Designing a minibinder against a DUF3630 protein

A phenylalanine on a helix, with aliphatic side chains beside it and acidic ones around them, marks the binding site on this DUF3630 domain-containing protein from Gammaproteobacteria.

Target sequence: MSTNSYSFKINSTVAKAHKQLNIESINPNIDWDSFLSFSQWLIDIIDGHFISHDLGADLHRVSFEFEETRLVLTFEENSDSVWIELDNNADIDVLTFICQLLKSYE

Starting binder, a helical design of 80 residues: DAAEERRRAVKEAAALFRRLLEENSPEEAAELAERELERMLEELRRRGYSEHEVKVFEIFGRYLFFKLMKEFMRERRRRQ

This is the structural model for those sequences.
């Protein structure tokens, strides 16, 4: 059970071309090593289900499921960017809902 | 655990919303679902849940009905 908690801000614009939701101003700050703990915490507060964790060269990806939809939470090392995106051609409405839900935790 | 109780309450709401959609026109189901959701929110407040916890449940409930409505309408299209 994770006891850590974080604050963050959600970029309210879901870019249609990219279909992603950016998570900004994460406090306490996270990095490559702590991203997994942040991810597990974030997925838990939205009632998501963790699936897998993948370490690439510059991308740290966590796959999860929310309401039968696959999503990916990504940390990019060079920019310290964090975002959620749909894993495939899933319904964009899920991202809109996740945005609304995460904003309630801001 | 409030999160676990929320998950249970959401599952119960799903069963109710499916029944409303099966037994009523879409317009009637939406009106009934709104009333039932309001009743559920008031019950959560009576049990001492915080304003934030009630808001989270409301968000889940509205999304859940929206999703079930879309699935219900999609199935009707397939039958035609």
């Amino acid at each position: 059970m994770s006891t850590n908690s974080y604050s963050f801000k959600i970029n309210s614009t879901v870019a249609k071309a990219h279909k992603q939701l950016n998570i900004e101003s994460i406090n306490p700050n996270i990095d490559w090593d702590s991203f997994l703990s942040f991810s597990q915490w974030l997925i838990d507060i939205i009632d998501g289900h963790f699936i897998s964790h993948d370490l690439g060269a510059d991308l740290h990806r966590v796959s999860f499921e929310f309401e039968e939809t696959r999503l990916v939470l990504t940390f990019e090392e060079n920019s310290d960017s964090v975002w959620i995106e749909l894993d495939n051609n899933a319904d964009i409405d899920v991202l809109t809902f996740i945005c609304q839900l995460l904003k309630s935790y801001e | 655990d409030a999160a676990e109780e929320r998950r249970r309450a959401v599952k119960e709401a799903a069963a109710l919303f499916r029944r409303l959609l099966e037994e009523n026109s879409p317009e009637e189901a939406a009106e009934l679902a709104e009333r039932e959701l309001e009743r559920m929110l008031e019950e959560l407040r009576r049990r001492g849940y915080s304003e934030h916890e009630v808001k989270v449940f409301e968000i889940f409930g509205r999304y859940l009905f929206f999703k079930l409505m879309k699935e219900f309408m999609r199935e009707r299209r397939r039958r035609q």

All structures and shifts in binding described here come from computation, not experiment. That phenylalanine, target F97, forms a hydrophobic patch with target F66 and L101, bordered by D47, E67, D91 and D93. The binder lays its third helix across the patch, while its first helix reaches target D47. Each trial alters the baseline, meaning the best design so far.

Binder L64, on the third helix, has no steady contact with the target. What does L64V do? The change is computed to be favorable and joins the baseline. The valine makes no steady contact at this stage either, so the contacts do not explain the gain.

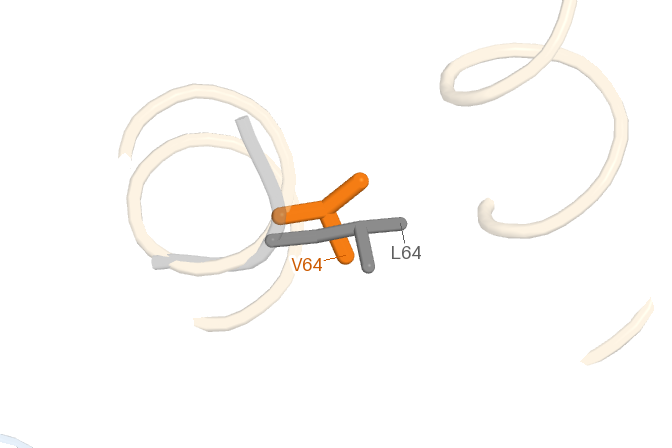
L64V, with no target residue near enough to draw; close-ups show the old side chain in gray, the new one in orange and any target residues in blue. Only one of the repeated predictions is pictured each time, with dashes for its possible hydrogen bonds; some don't hold up in repeat predictions, and the text doesn't count them.

Binder R7, on the first helix, forms a salt bridge with target D47. Binder H52, on the third, rests against target S104 and Y105 and hydrogen-bonds to the S104 backbone. How does R7P/H52Q fare? It underperforms badly in silico and cannot be placed reliably on the target. Proline removes a charge and may disturb the helix, while glutamine lacks histidine's ring, so either could be responsible.

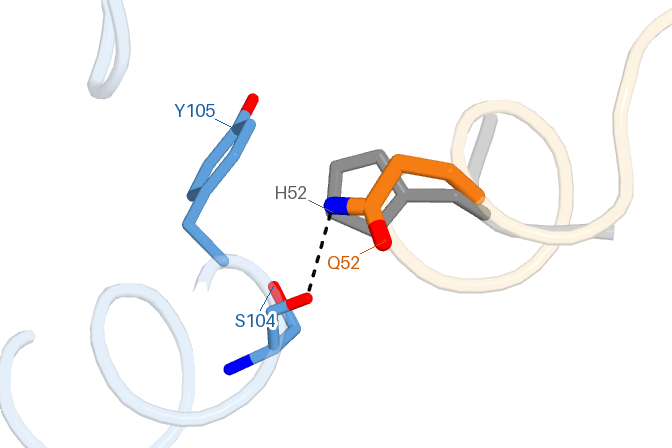
H52Q, with target S104 and Y105.

Along the third helix, binder I59 touches target Q100 and L101, and binder K70 pairs with target D91 and D93. What follows from I59R/K70R? Computed binding goes down sharply, and no dependable arrangement emerges. K70R keeps its charge, so putting arginine against the hydrophobic patch at position 59 seems the likelier cause, though neither change is tested alone.

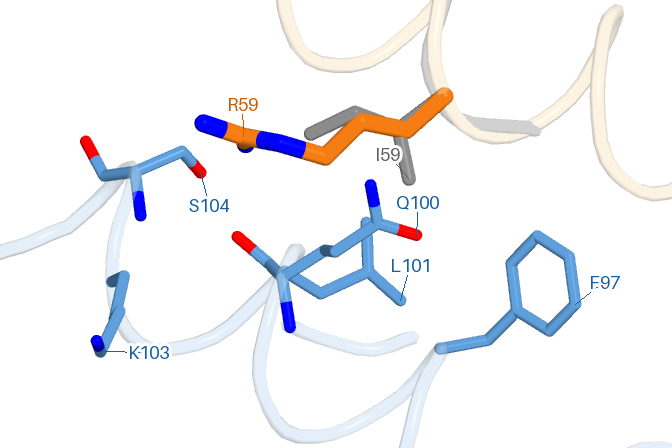
I59R laid onto the earlier pose, with target F97, Q100, L101, K103 and S104.

Binder K67, also on the third helix, makes a salt bridge with target E67. What is the effect of K67E? It is predicted to be very harmful, leaving the binder's position uncertain. Reversing the charge probably turns attraction to this acidic edge into repulsion.

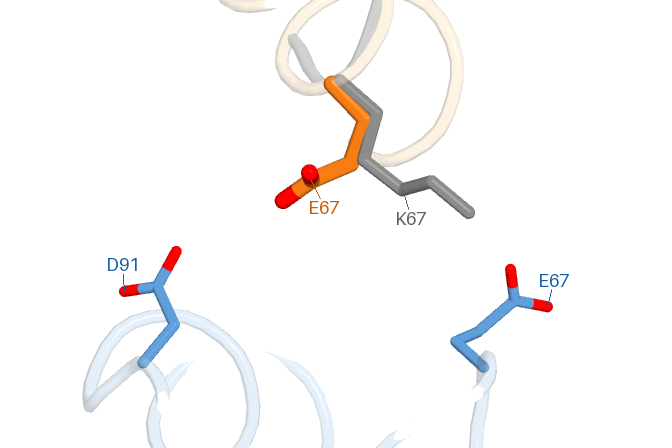
K67E laid onto the earlier pose, with target E67 and D91.

Binder V56 nestles against target L101 and Y105 from the third helix. How does V56A compare? It is expected to hurt greatly, and the complex is too uncertain to read contacts from. Alanine is plausibly too short to cover the hydrophobic surface that valine reaches.

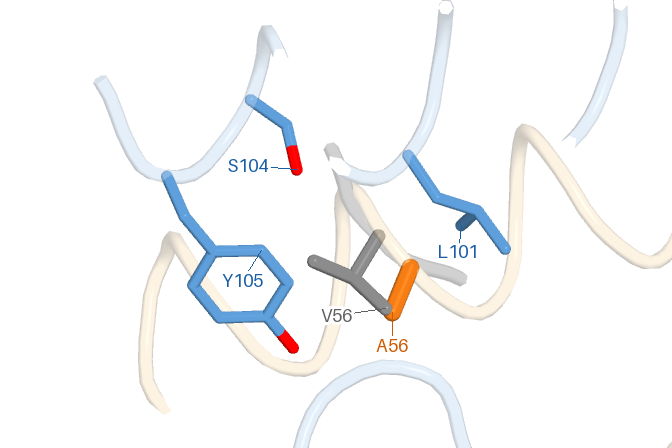
V56A, with target L101, S104 and Y105.

Binder H52 still lies against target Y105 and bonds to the backbone of target S104. What happens with H52Y alone? It is computed to be strongly unfavorable, with no well-defined placement. A ring is apparently not enough here: tyrosine may be too long, or unable to reproduce histidine's hydrogen-bond geometry.

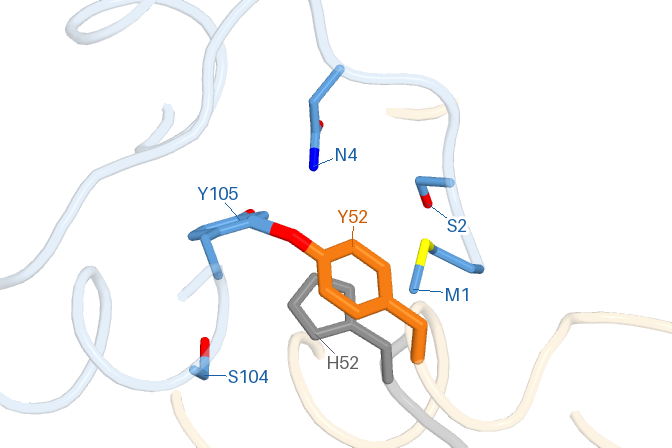
H52Y, with target M1, S2, N4, S104 and Y105.

Binder R6, on the first helix, forms a salt bridge with target D47, as binder K70 does with target D91 and D93. Where does R6Y/K70E lead? Computed binding goes down steeply, and no clear binding mode remains. Both changes remove a positive partner for the target's acids, and the glutamate may also repel them, but their shares of the loss cannot be separated.

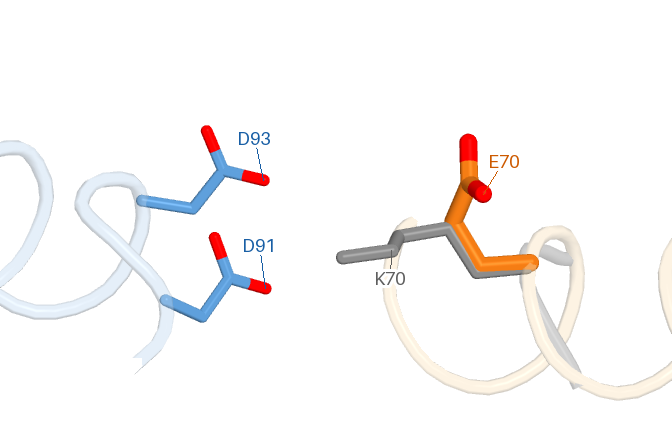
K70E laid onto the earlier pose, with target D91 and D93.

Binder L44, on the second helix, makes no lasting target contact, while binder F60, midway along the third, sits against target F66 and L101. What does L44Y/F60K do? It outperforms the baseline in silico by a wide margin, and both changes are carried forward with L64V.

Binder Y44 still has no steady partner on the target. Binder K60, however, forms salt bridges with target D47 and E67, hydrogen-bonds to the D47 backbone, and lies along both acids and target F66. Lysine seems to suit this boundary because its hydrocarbon stem can cover the patch while its charged tip reaches the acids. Elsewhere, binder H52 moves from target S104 to I45, binder R6 settles against target D47, and binder R7 loses its bridge to that residue. The contacts point to F60K, although a contribution from L44Y cannot be excluded.

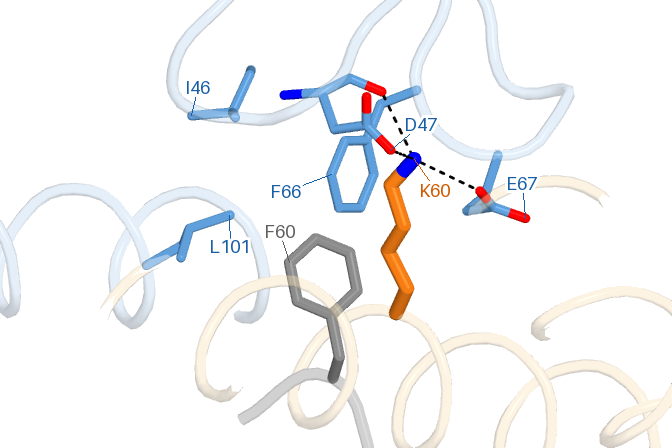
F60K, with target I46, D47, F66, E67 and L101.

With binder K60 now spanning target D47 and E67, how does K60N fare? It is predicted to be very harmful. Asparagine only grazes target F66 and E67, binder H52 loses target I45, and binder R6 no longer rests against target D47. Since Y44 is still present, the lysine itself evidently matters, probably for both its reach and its charge.

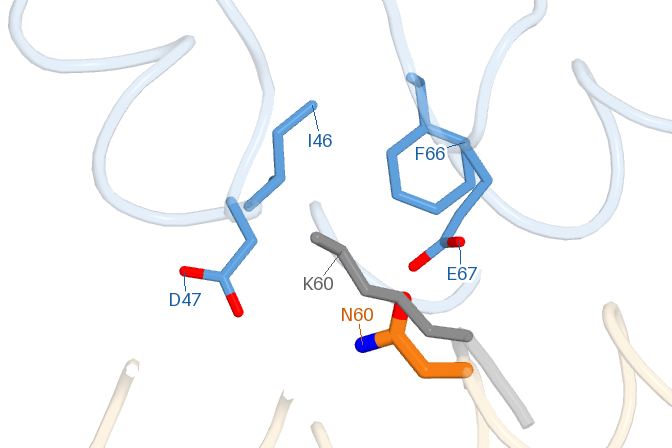
K60N, with target I46, D47, F66 and E67.

Binder V10, on the first helix, just brushes target E67, and binder K67 now hydrogen-bonds to that residue's backbone. What comes of V10N/K67N? The pair is computed to be unfavorable. Binder N10 stays in marginal contact with target E67, while binder N67 gives up the hydrogen bond and only skims target D91. Loss of the long, positive lysine is the more visible explanation, though V10N may contribute.

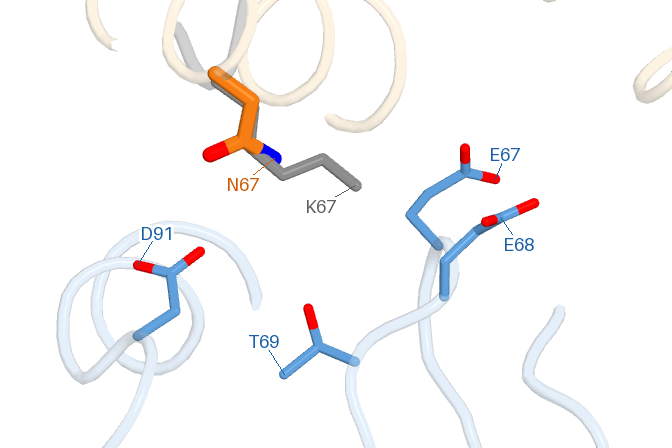
K67N, with target E67, E68, T69 and D91.

What does K67E do on this baseline, where the binder's lysine holds the backbone of target E67? It is expected to hurt. The new glutamate sits near target D91 and D93, where like charges probably repel, and binder R62 loses contact with target F97. Together with the earlier trials at this position, this suggests a preference for positive charge.

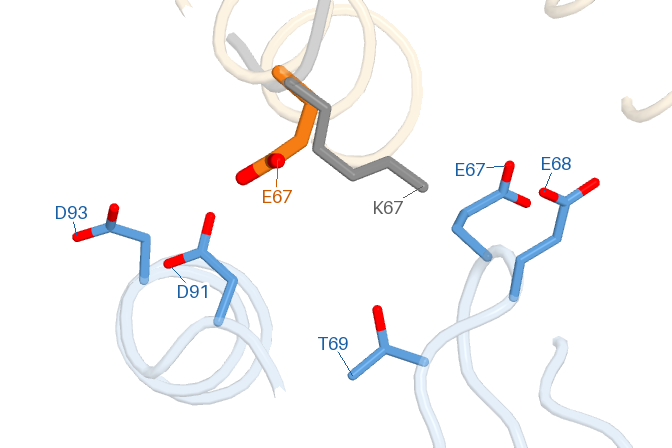
K67E, with target E67, E68, T69, D91 and D93.

On the third helix, binder K55 touches target S104. Binder Y63 fits among target F66, E67, T69, V94 and F97 and hydrogen-bonds to T69. How does K55R/Y63H compare? It underperforms severely in silico, without a trustworthy placement. The smaller, more polar histidine may fill the tyrosine's space poorly, but the bulkier arginine could also play a part.

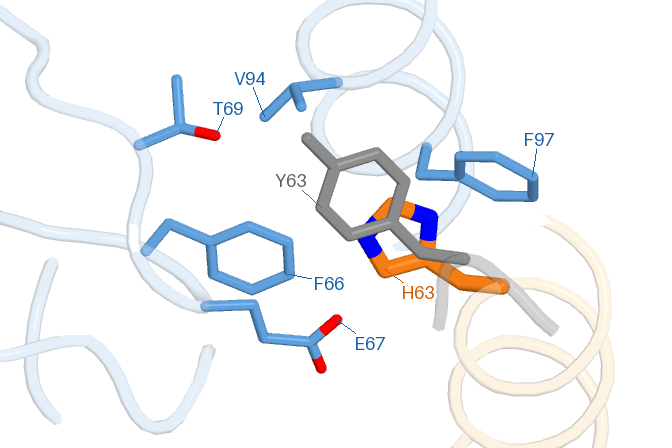
Y63H, with target F66, E67, T69, V94 and F97.

What happens when Y63I alone replaces that binder ring, which lies between target F66 and F97 and bonds to T69? Computed binding goes down. Isoleucine meets target I46, D47, F66 and L101 instead, while binder H52 leaves target I45 and binder R6 loses its packing against target D47. The binder appears to shift, suggesting that hydrophobicity alone cannot replace tyrosine's ring and hydroxyl.

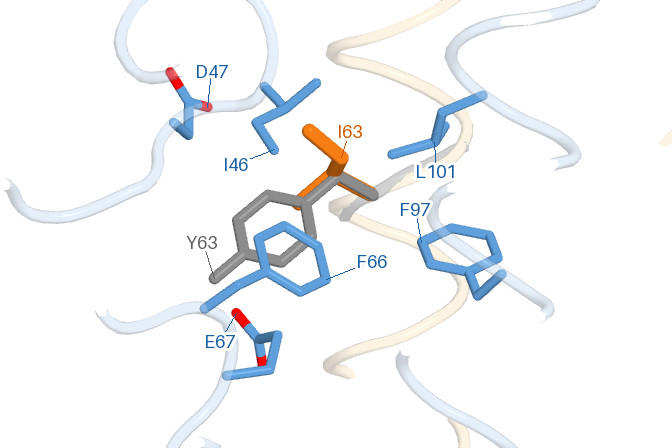
Y63I with the old binder laid onto the new pose, beside target I46, D47, F66, E67, F97 and L101.

The binder's own F66, on the third helix, leans on target D93 and F97, next to binder K67 and its bond to the target E67 backbone. What is the effect of F66E/K67E? It is computed to be strongly unfavorable. Binder E66 still touches target F97 but lies near target D93, and binder E67 lies near target D91. Packing is also lost between binder R6 and target D47, and between binder R62 and target F97. The drop exceeds that of K67E alone, so trading the aromatic ring for another acid probably adds its own penalty.

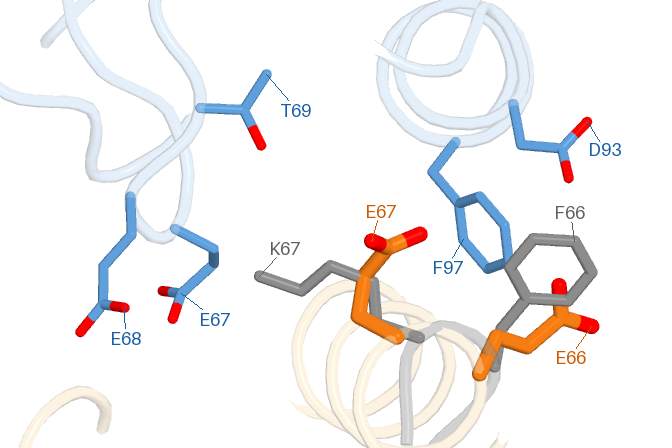
F66E/K67E, with target E67, E68, T69, D93 and F97.

Binder K55 rests on target S104, and binder V56 now contacts target D47 and L101. Where does K55L/V56K lead? It is predicted to be harmless but no real gain, so the baseline stays. Both new side chains touch target L101, and binder K56 also reaches target I45. Binder H52 switches from target I45 to hydrogen bonding with S104, and binder I59 picks up target Q100. Lysine's long stem may supply packing at position 56 that alanine cannot, though the leucine could be compensating.

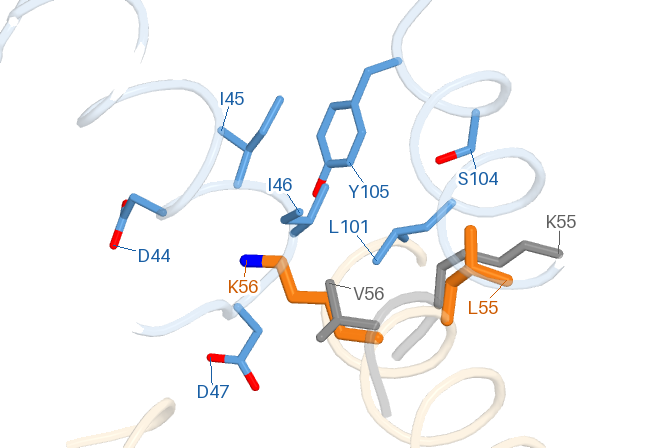
K55L/V56K, with target D44, I45, I46, D47, L101, S104 and Y105.

Binder R6 lies against target D47 in a salt bridge, and binder R62, on the third helix, touches target F97. How does R6L/R62M fare? It is expected to hurt greatly, and the binder finds no reliable position. Leucine, like tyrosine earlier, cannot keep the bridge at position 6, which may explain the loss, but R62M could matter too.

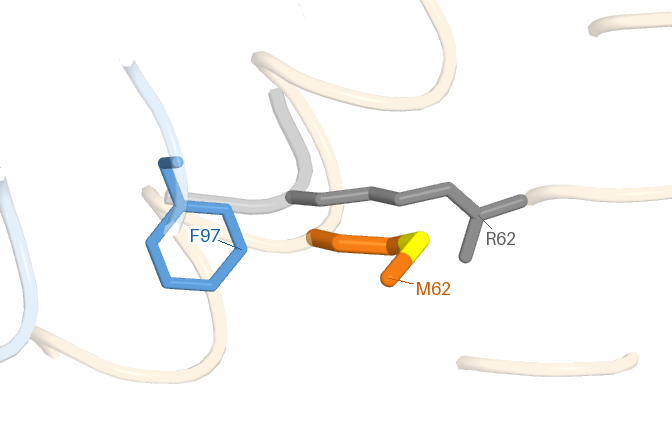
R62M, with target F97.

The best design overall carries L44Y/F60K/L64V and far outperforms the starting binder in silico, with a confidently predicted interface.

Its sequence: DAAEERRRAVKEAAALFRRLLEENSPEEAAELAERELERMLEEYRRRGYSEHEVKVFEIKGRYVFFKLMKEFMRERRRRQ

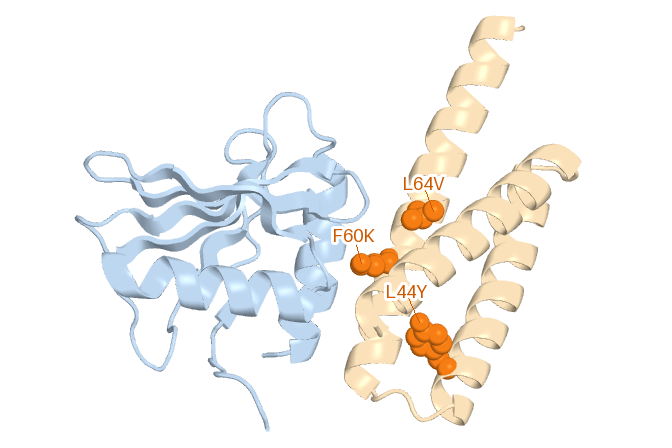
The whole final complex, with the target in pale blue, the binder in pale orange and the side chains of L44Y/F60K/L64V as orange spheres.

Against this target, the predictions favor a helix that covers the hydrophobic patch and offers positive side chains to the surrounding acids. The best-supported binder positions are lysine at 60, between target D47 and E67; tyrosine at 63, against target F66 and F97 and bonded to T69; and lysine at 67, beside target E67. Histidine is favored at binder position 52, and position 56 seems to need enough hydrocarbon to reach target L101. Valine is preferred to leucine at 64 and touches target E67 in the final model.

Paired changes suggest, less firmly, keeping binder I59, R62 and F66 on target F97, binder R6 at target D47, and binder K70 at target D91 and D93. The predictions argue against acids facing those last two aspartates, a short neutral side chain at binder position 60, alanine at 56, tyrosine at 52 and a smaller substitute for the tyrosine at 63.